Substitutions in a minibinder against a saurian tyrosine-protein phosphatase domain-containing protein

The target was a tyrosine-protein phosphatase domain-containing protein from Sauria, possibly a single domain of it.

Target sequence: LPHGPSAPEMQQELKEVGKEQSKVEAELPANVSKNRYPHVLPYDHSRVRLSQLGEEPHSDYINANFIPGYSSPREFIVTQGPLKKTIEDFWRLVWEQGVCTVIMLTVGMENGRVLCDHYWPSESSPVTYGNLRVDLLSQSSADEWTLRAFKLWHETLREERRVSHLHYTAWPDHGIPES

Starting binder sequence: MKEKLRKEEVIDVLEALAAAFLYQGDEGRAKAFRDNLREELRALREEGLIDFSDEEIDEVAREYEKRLEKLKKIYR

This is the structural model for those sequences.
């Protein structure tokens, strides 16, 4: 089954949802800087956990949640646009969860900042993120979508995978208030 | 070589988008997308990202509608 999209900035409104679920891990001091927005945080019960890096405390944290899909209750993962310091964690999440498809939504609204850092190799030269070498195999564009194919090589496991990346580049053109 | 999306891949992407919209509480956007989906798919065909027949476009749009209705119940 496919995995969930990248976390868009318009998740800003979710901080006011009113469900009183625990977010203790996201609010720990060691993890605060891993969150793009201090009010858009994953609940503890649904957060996606990374494997711990040796004895590094709190290395299992990434701002990402499982959400339900048509076929299962944990079918998709939503996550924020990766920060410079969390790009390695993002690719580790992709590997550990067996993600085949990343959907990136560009949200130009408004919260004053465009997007996320470039967390993927934009040129034909591979880039290594932690233990994963990521290679851009192809890119095709239309007005609203860019489709990328990546090859991931795990340096320790010596395994290769393919990941599709779909970048939706059209803005939602609603300034509609969300409740 | 340019990548084209297969029908199954398109359906999976559309479902993921619907789930994301509903997770954010934006049922209106999910519904608006449903209403415009056939035209969006025709635009993708014109751009060369899919090669679906008109019948396949209609099949995909109906599958999206089916999945959206189930997802709306899950996220309610």
């Amino acid at each position: 089954l496919p995995h969930g999209p990248s976390a868009p900035e318009m998740q800003q409104e979710l901080k006011e949802v009113g469900k009183e679920q625990s977010k203790v891990e996201a609010e720990l001091p060691a993890n605060v800087s891993k969150n793009r927005y201090p009010h858009v945080l994953p609940y503890d019960h649904s957060r996606v956990r990374l494997s711990q890096l040796g004895e590094e405390p709190h290395s299992d944290y990434i701002n990402a949640n499982f959400i339900p899909g048509y076929s299962s209750p944990r079918e998709f993962i939503v996550t924020q646009g990766p920060l410079k310091k969390t790009i390695e964690d993002f690719w580790r999440l992709v590997w550990e969860q067996g993600v085949c498809t990343v959907i990136m939504l560009t949200v130009g609204m408004e919260n004053g900042r465009v997007l996320c850092d470039h967390y993927w190799p934009s040129e034909s030269s591979p880039v290594t993120y932690g233990n994963l070498r990521v290679d851009l195999l192809s890119q095709s564009s239309a007005d609203e979508w860019t489709l990328r194919a990546f090859k991931l090589w795990h340096e320790t496991l010596r395994e290769e995978r393919r990941v599709s990346h779909l970048h939706y580049t059209a803005w939602p053109d609603h300034g509609i208030p969300e409740s | 070589m340019k990548e084209k999306l297969r029908k199954e891949e398109v359906i999976d992407v559309l479902e993921a988008l619907a789930a994301a919209f509903l997770y954010q509480g934006d049922e209106g956007r999910a519904k608006a997308f449903r209403d415009n989906l056939r035209e969006e798919l025709r635009a993708l065909r014109e751009e060369g990202l899919i090669d679906f027949s008109d019948e396949e476009i209609d099949e995909v749009a109906r599958e999206y509608e089916k999945r959206l209705e189930k997802l709306k119940k899950i996220y309610r």

All structures and binding changes here came from a computational model assessing predicted interfaces, and none was measured.

In the A16I/R29V mutant, the binder's predicted hold on the target was weaker than in the starting design, which remained the parent. In helix 1, Ile16 kept alanine's contact with target Phe76 and also reached Ile103. In helix 2, Val29 rested against target Pro172, which the arginine had only grazed. These added hydrophobic contacts did not explain the loss.

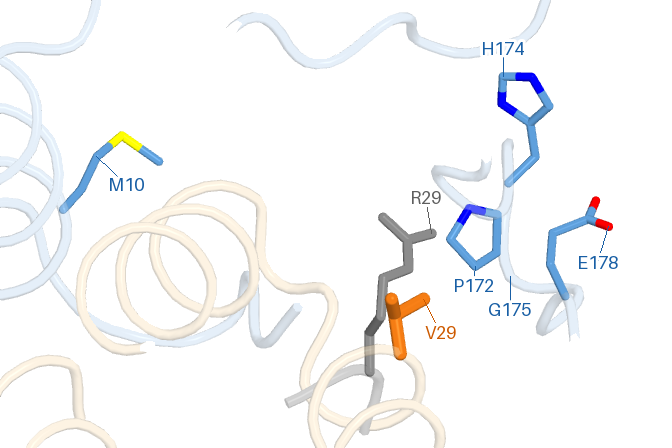
R29V near target Pro172 and His174, with the old side chain gray, the new one orange and target residues blue. Only one of the repeated predictions is pictured each time, with dashes for its possible hydrogen bonds; the text counts only contacts that most of the models share.

Judged against the parent, E3D/K66R conferred essentially no change in predicted binding and was not kept. Binder Glu3, in the N-terminal loop, had brushed the target strands around Ser138 and Ala149, and Lys66 in helix 3 had brushed target Tyr70. Neither replacement made a steady contact. Binder Lys70 also lost its hydrogen bond to the target's Tyr70 backbone, apparently at little cost.

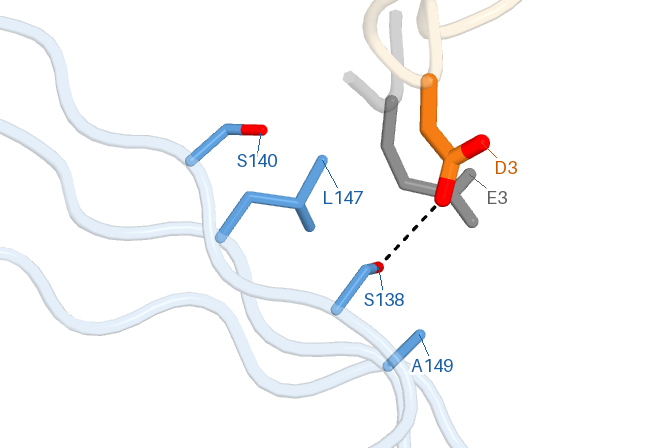
E3D beside target Ser138, Ser140, Leu147 and Ala149.

For the D12K/E40K mutant, the computed strength of binding grew, and it became the parent. Asp12 in helix 1 had hardly met target Phe76, whereas Lys12 lay against that ring and formed a salt bridge with target Glu75. In helix 2, Glu40 had sat near the like charge of target Glu144, and Lys40 turned this into a salt bridge. Both lysines plausibly helped by complementing acidic spots, though their shares could not be separated.

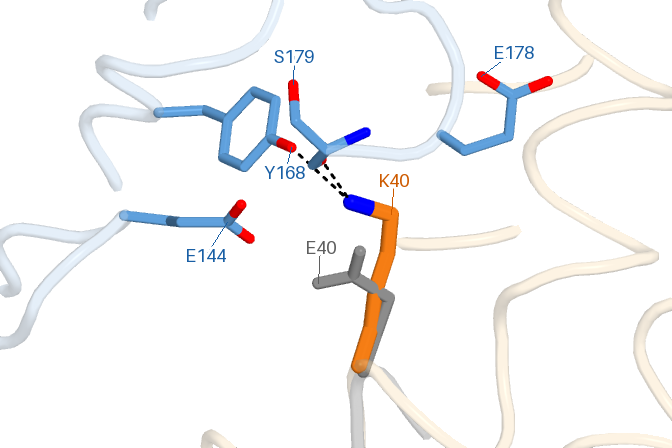
E40K with target Glu144 and Tyr168.

All told, the V13A/A20N/L44M mutant was predicted to bind more strongly, and it was carried forward. In helix 1, Ala13 gave up most of valine's packing against target Ile103 and Leu166, while Asn20 lightly touched target Val78 and Leu105 as well as Ile67, which alanine had skimmed. Met44 in helix 2 lay on target Trp145, as leucine had. Flexible methionine may have fitted the indole better, but the contacts gave no clear reason for the gain.

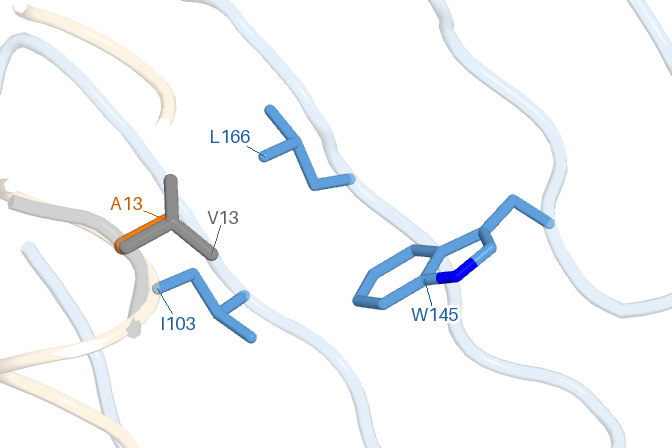
V13A facing target Ile103, Trp145 and Leu166.

With E15K and F21Y, both in helix 1, the modelled hold was far weaker, and the parent stayed. Binder Glu15 had hydrogen-bonded to the backbone of target Tyr70 and packed against Tyr70 and Phe76, despite nearby Glu75. Lys15 kept only the Tyr70 packing, and binder Lys12 lost its Glu75 salt bridge and Phe76 contact. Tyr21 also lost phenylalanine's contact with target Trp171. Unlike at position 40, reversing an apparently repulsive charge came with a loss, perhaps because this glutamate was already usefully bonded.

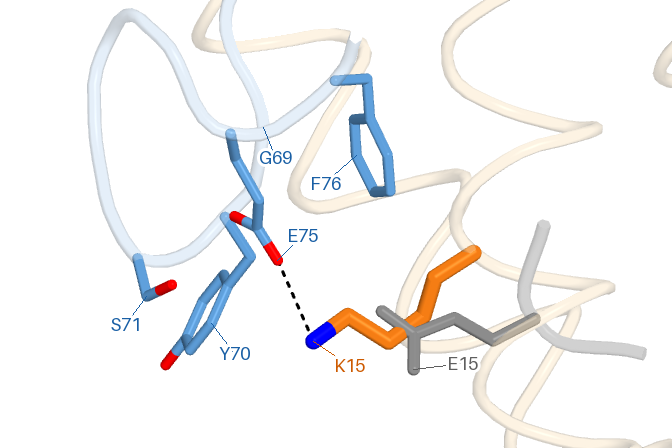
E15K among target Tyr70, Glu75 and Phe76.

Relative to the parent, K12V/A16I conferred diminished predicted binding and was dropped. Short, uncharged Val12 lost the lysine's contacts with target Glu75 and Phe76. Ile16 again added target Ile103, which binder Leu17 now touched too. The extra packing seemingly could not replace the salt bridge, although Ile16, present in both this and the earlier weakened mutant, may itself have been a burden.

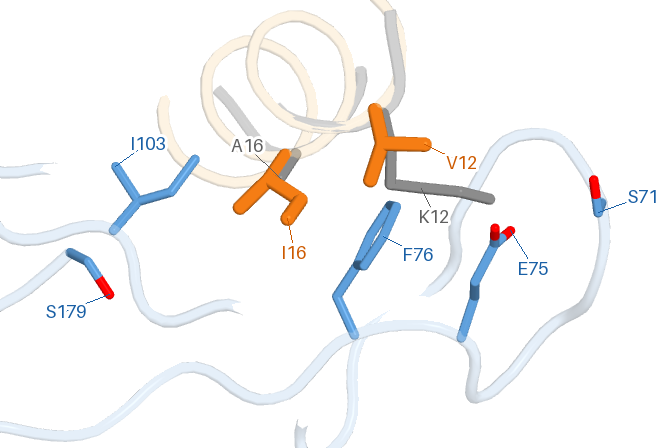
A16I and K12V near target Glu75, Phe76 and Ile103.

For L17I/F52L, the expected strength of binding rose, making this mutant the parent. Leu17 in helix 1 had lain against target Leu105 and Trp145, and Ile17 lay against Ile103 and Trp145. Binder Phe33 also gained contact with Trp145. Loop position 52 made no steady target contact before or after. The β-branched isoleucine may have suited this hydrophobic sheet surface better, though an indirect effect of Leu52 was possible.

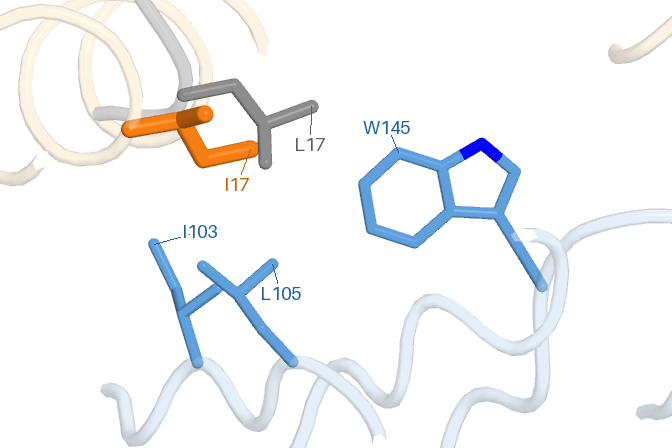
L17I against target Ile103, Leu105 and Trp145.

Overall, the A16Q/R67F mutant was predicted to bind far more weakly and was set aside. Gln16 touched target Phe76 and Ile103, as isoleucine had, placing a polar amide among nonpolar groups. Phe67 in helix 3 kept arginine's packing on target Tyr70. Binder Lys40 gained a hydrogen bond to target Tyr168, while binder Lys70 lost its bond to the Tyr70 backbone. That loss had been tolerated in E3D/K66R, so crowding at position 16 or removal of the arginine seemed likelier causes.

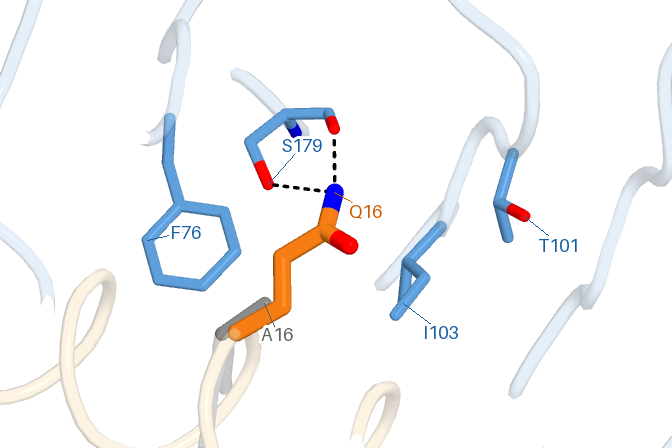
A16Q beside target Phe76 and Ile103.

In the L14V/N36Q/A43E/E47A mutant, the computed hold was stronger, and all four substitutions were kept. Positions 14 in helix 1 and 36 in helix 2 had no steady target contact in either form. Later in helix 2, Ala47 still touched target Ala142 but gave up glutamate's hydrogen bond to the Asp143 backbone, and Glu43 brought a like charge near target Glu144. Binder Lys40 gained packing on target Trp145 and a hydrogen bond to Tyr168, while smaller contacts shifted elsewhere. Better seating of Lys40, or removal of an acid beside target Asp143, may have outweighed the new repulsion.

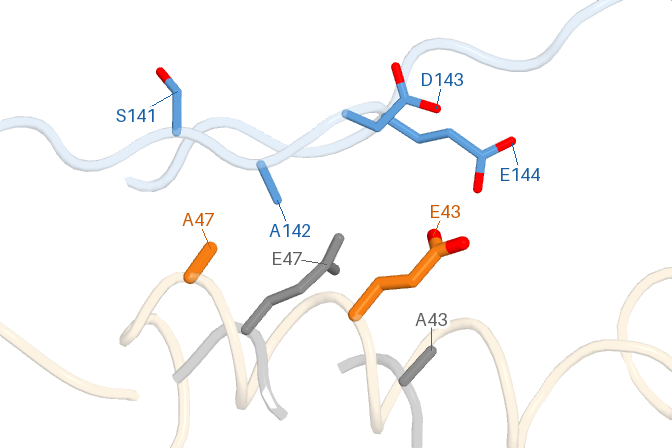
E47A and A43E along target Ala142, Asp143 and Glu144.

Compared with the parent, E15F/K40M/M44Y/R76L conferred greatly diminished predicted binding and was discarded. The model could not place this binder reliably, so its new contacts were unknown. Phe15 could not reproduce glutamate's side-chain bond to the target's Tyr70 backbone, and Met40 could not pair with target Glu144. Tyr44 added bulk where methionine had met target Trp145, while the binder's terminal Arg76 had made no steady contact. Losing polar anchors on both helices was a plausible cause.

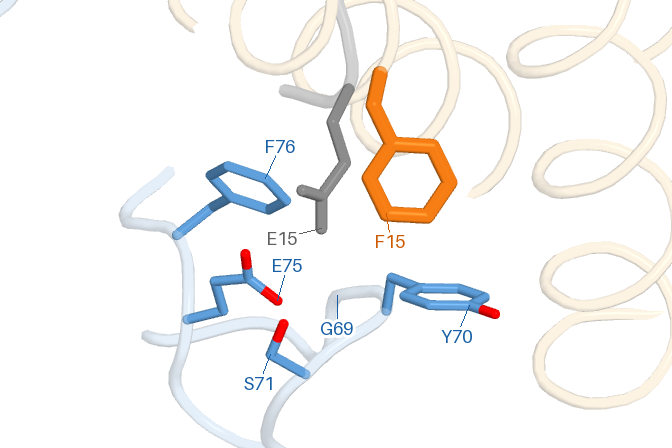
E15F with target Tyr70, Glu75 and Phe76.

For the I17T/I74V mutant, the predicted strength of binding shrank, and the parent was retained. Ile17 had by now been covering target Ile103, Leu105 and Trp145. Thr17 left these and hydrogen-bonded to target Tyr168, while binder Lys40 lost its contacts with that tyrosine. Val74 in helix 3 still touched target Pro68, as isoleucine had. The new hydrogen bond was probably a poor trade for hydrophobic burial.

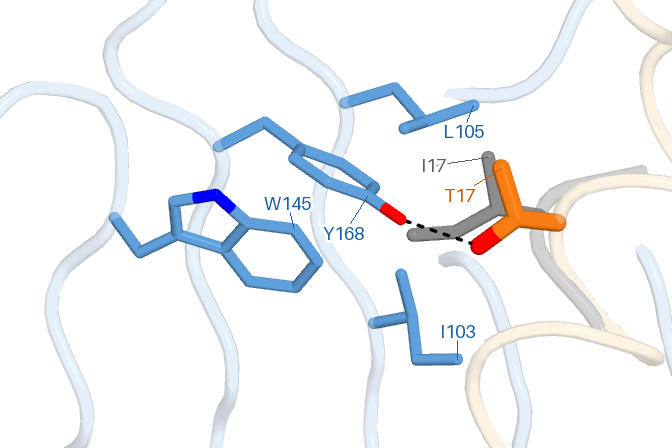
I17T among target Ile103, Leu105, Trp145 and Tyr168.

On the whole, K12R/E15R/D26E was modelled to bind far more weakly and was not adopted. Arg12 lacked lysine's salt bridge to target Glu75 and only skimmed Phe76. Arg15 retained just the packing on target Tyr70, and loop position 26 stayed clear of the target. The binder shifted, with its Lys70 leaving target Tyr70 and its Lys40 leaving Trp145. As with E15K, a positive residue at 15 coincided with loss of the neighboring salt bridge, suggesting that adjacent positive charges suited this site poorly.

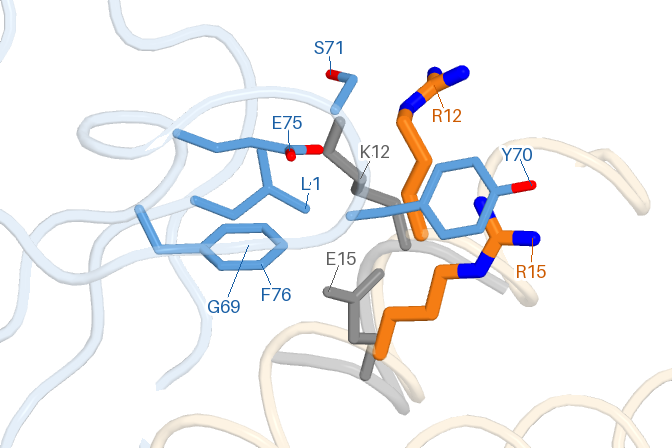
E15R and K12R near target Tyr70, Glu75 and Phe76.

In the A47V/Y75H mutant, the expected hold was much weaker, leaving the parent in place. Val47 touched target Ala142, as alanine had. In helix 3, His75 preserved tyrosine's packing and backbone hydrogen bond at target Pro68 and added Ile67. However, binder Lys40 and Leu49 both came off target Trp145, and Leu49 also left Ser141. The bulkier valine may have pushed this end of helix 2 away, although it was not tested alone.

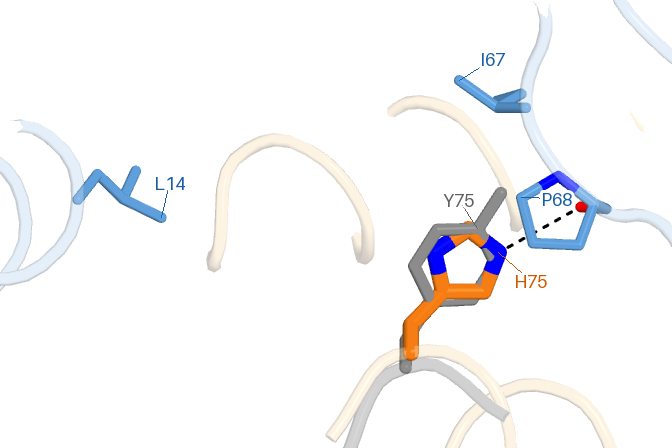
Y75H beside target Ile67 and Pro68.

Set against the parent, E3T/E15I/R67L conferred much poorer predicted binding and was not kept. Binder Glu3 had by this stage formed a salt bridge with target Arg162, which Thr3 exchanged for a hydrogen bond to Ser138 while still touching Ala149. Ile15 kept target Phe76 but lost Tyr70. Leu67 still lay on Tyr70, yet binder Lys70 lost its bond to that residue's backbone. Stripping polar partners from this target loop probably hurt, as may the lost salt bridge.

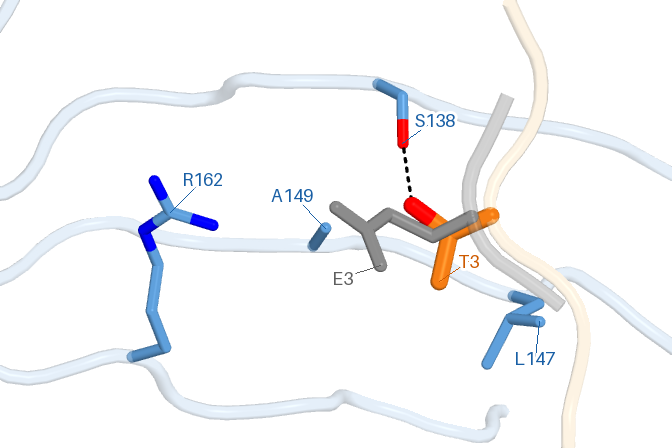
E3T near target Ser138, Ala149 and Arg162.

For R29F/A32P/F33L/K70R, the computed strength of binding fell sharply, and the parent stood. In helix 2, Arg29 had brushed the target around Pro172, and Phe33 had packed against target Trp145 and Tyr168. Neither replacement made steady contact. Pro32, like alanine, stayed off the target but may have distorted the helix. Arg70 kept lysine's packing on target Tyr70 without the backbone hydrogen bond. Binder Ile17 and Lys40 also left Trp145, suggesting that the cluster around that ring had loosened.

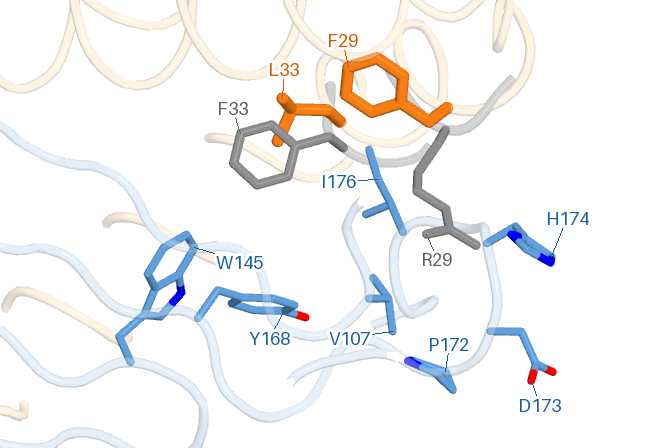
R29F and F33L near target Trp145, Tyr168 and Pro172.

The best design was the L14V/N36Q/A43E/E47A mutant, which also carried D12K, V13A, L17I, A20N, E40K, L44M and F52L. It was predicted to bind far better than the starting design, with a confidently modelled interface.

Final binder sequence: MKEKLRKEEVIKAVEAIAANFLYQGDEGRAKAFRDQLREKLREMREAGLIDLSDEEIDEVAREYEKRLEKLKKIYR

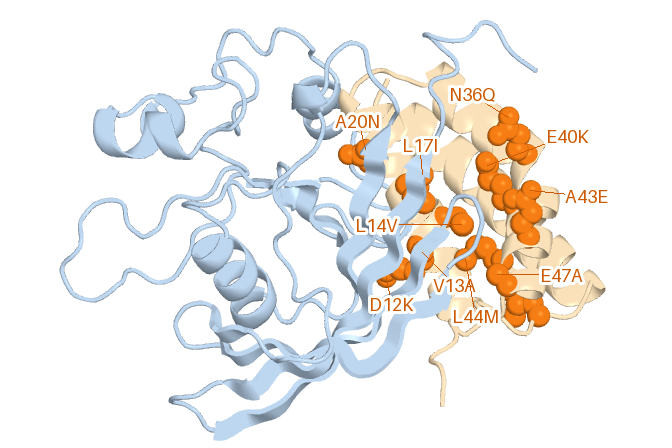
The final complex, with the target pale blue, the binder pale orange and side chains differing from the start as orange spheres.

The predictions favored hydrophobic cover for the target's Ile103, Leu105 and Trp145, supplied by binder Ile17, Phe33, Met44 and Leu49. They favored lysines at binder positions 12 and 40, paired with target Glu75 and Glu144, and small alanines at 13, 16 and 47. The target loop from Pro68 to Tyr70 was best served by side chains that both packed and hydrogen-bonded to its backbone, namely binder Glu15, Lys70 and Tyr75, with Arg67 alongside.

The predictions disfavored mutants that replaced binder Glu15 or Arg67, enlarged Ala16 or Ala47, made position 17 polar, or loosened the packing around target Trp145. Because every substitution came with others, these preferences remained inferences. Added contacts alone were a poor guide, and a glutamate near a like charge appeared worth keeping when it also bonded to the target's backbone and packed against its aromatic rings.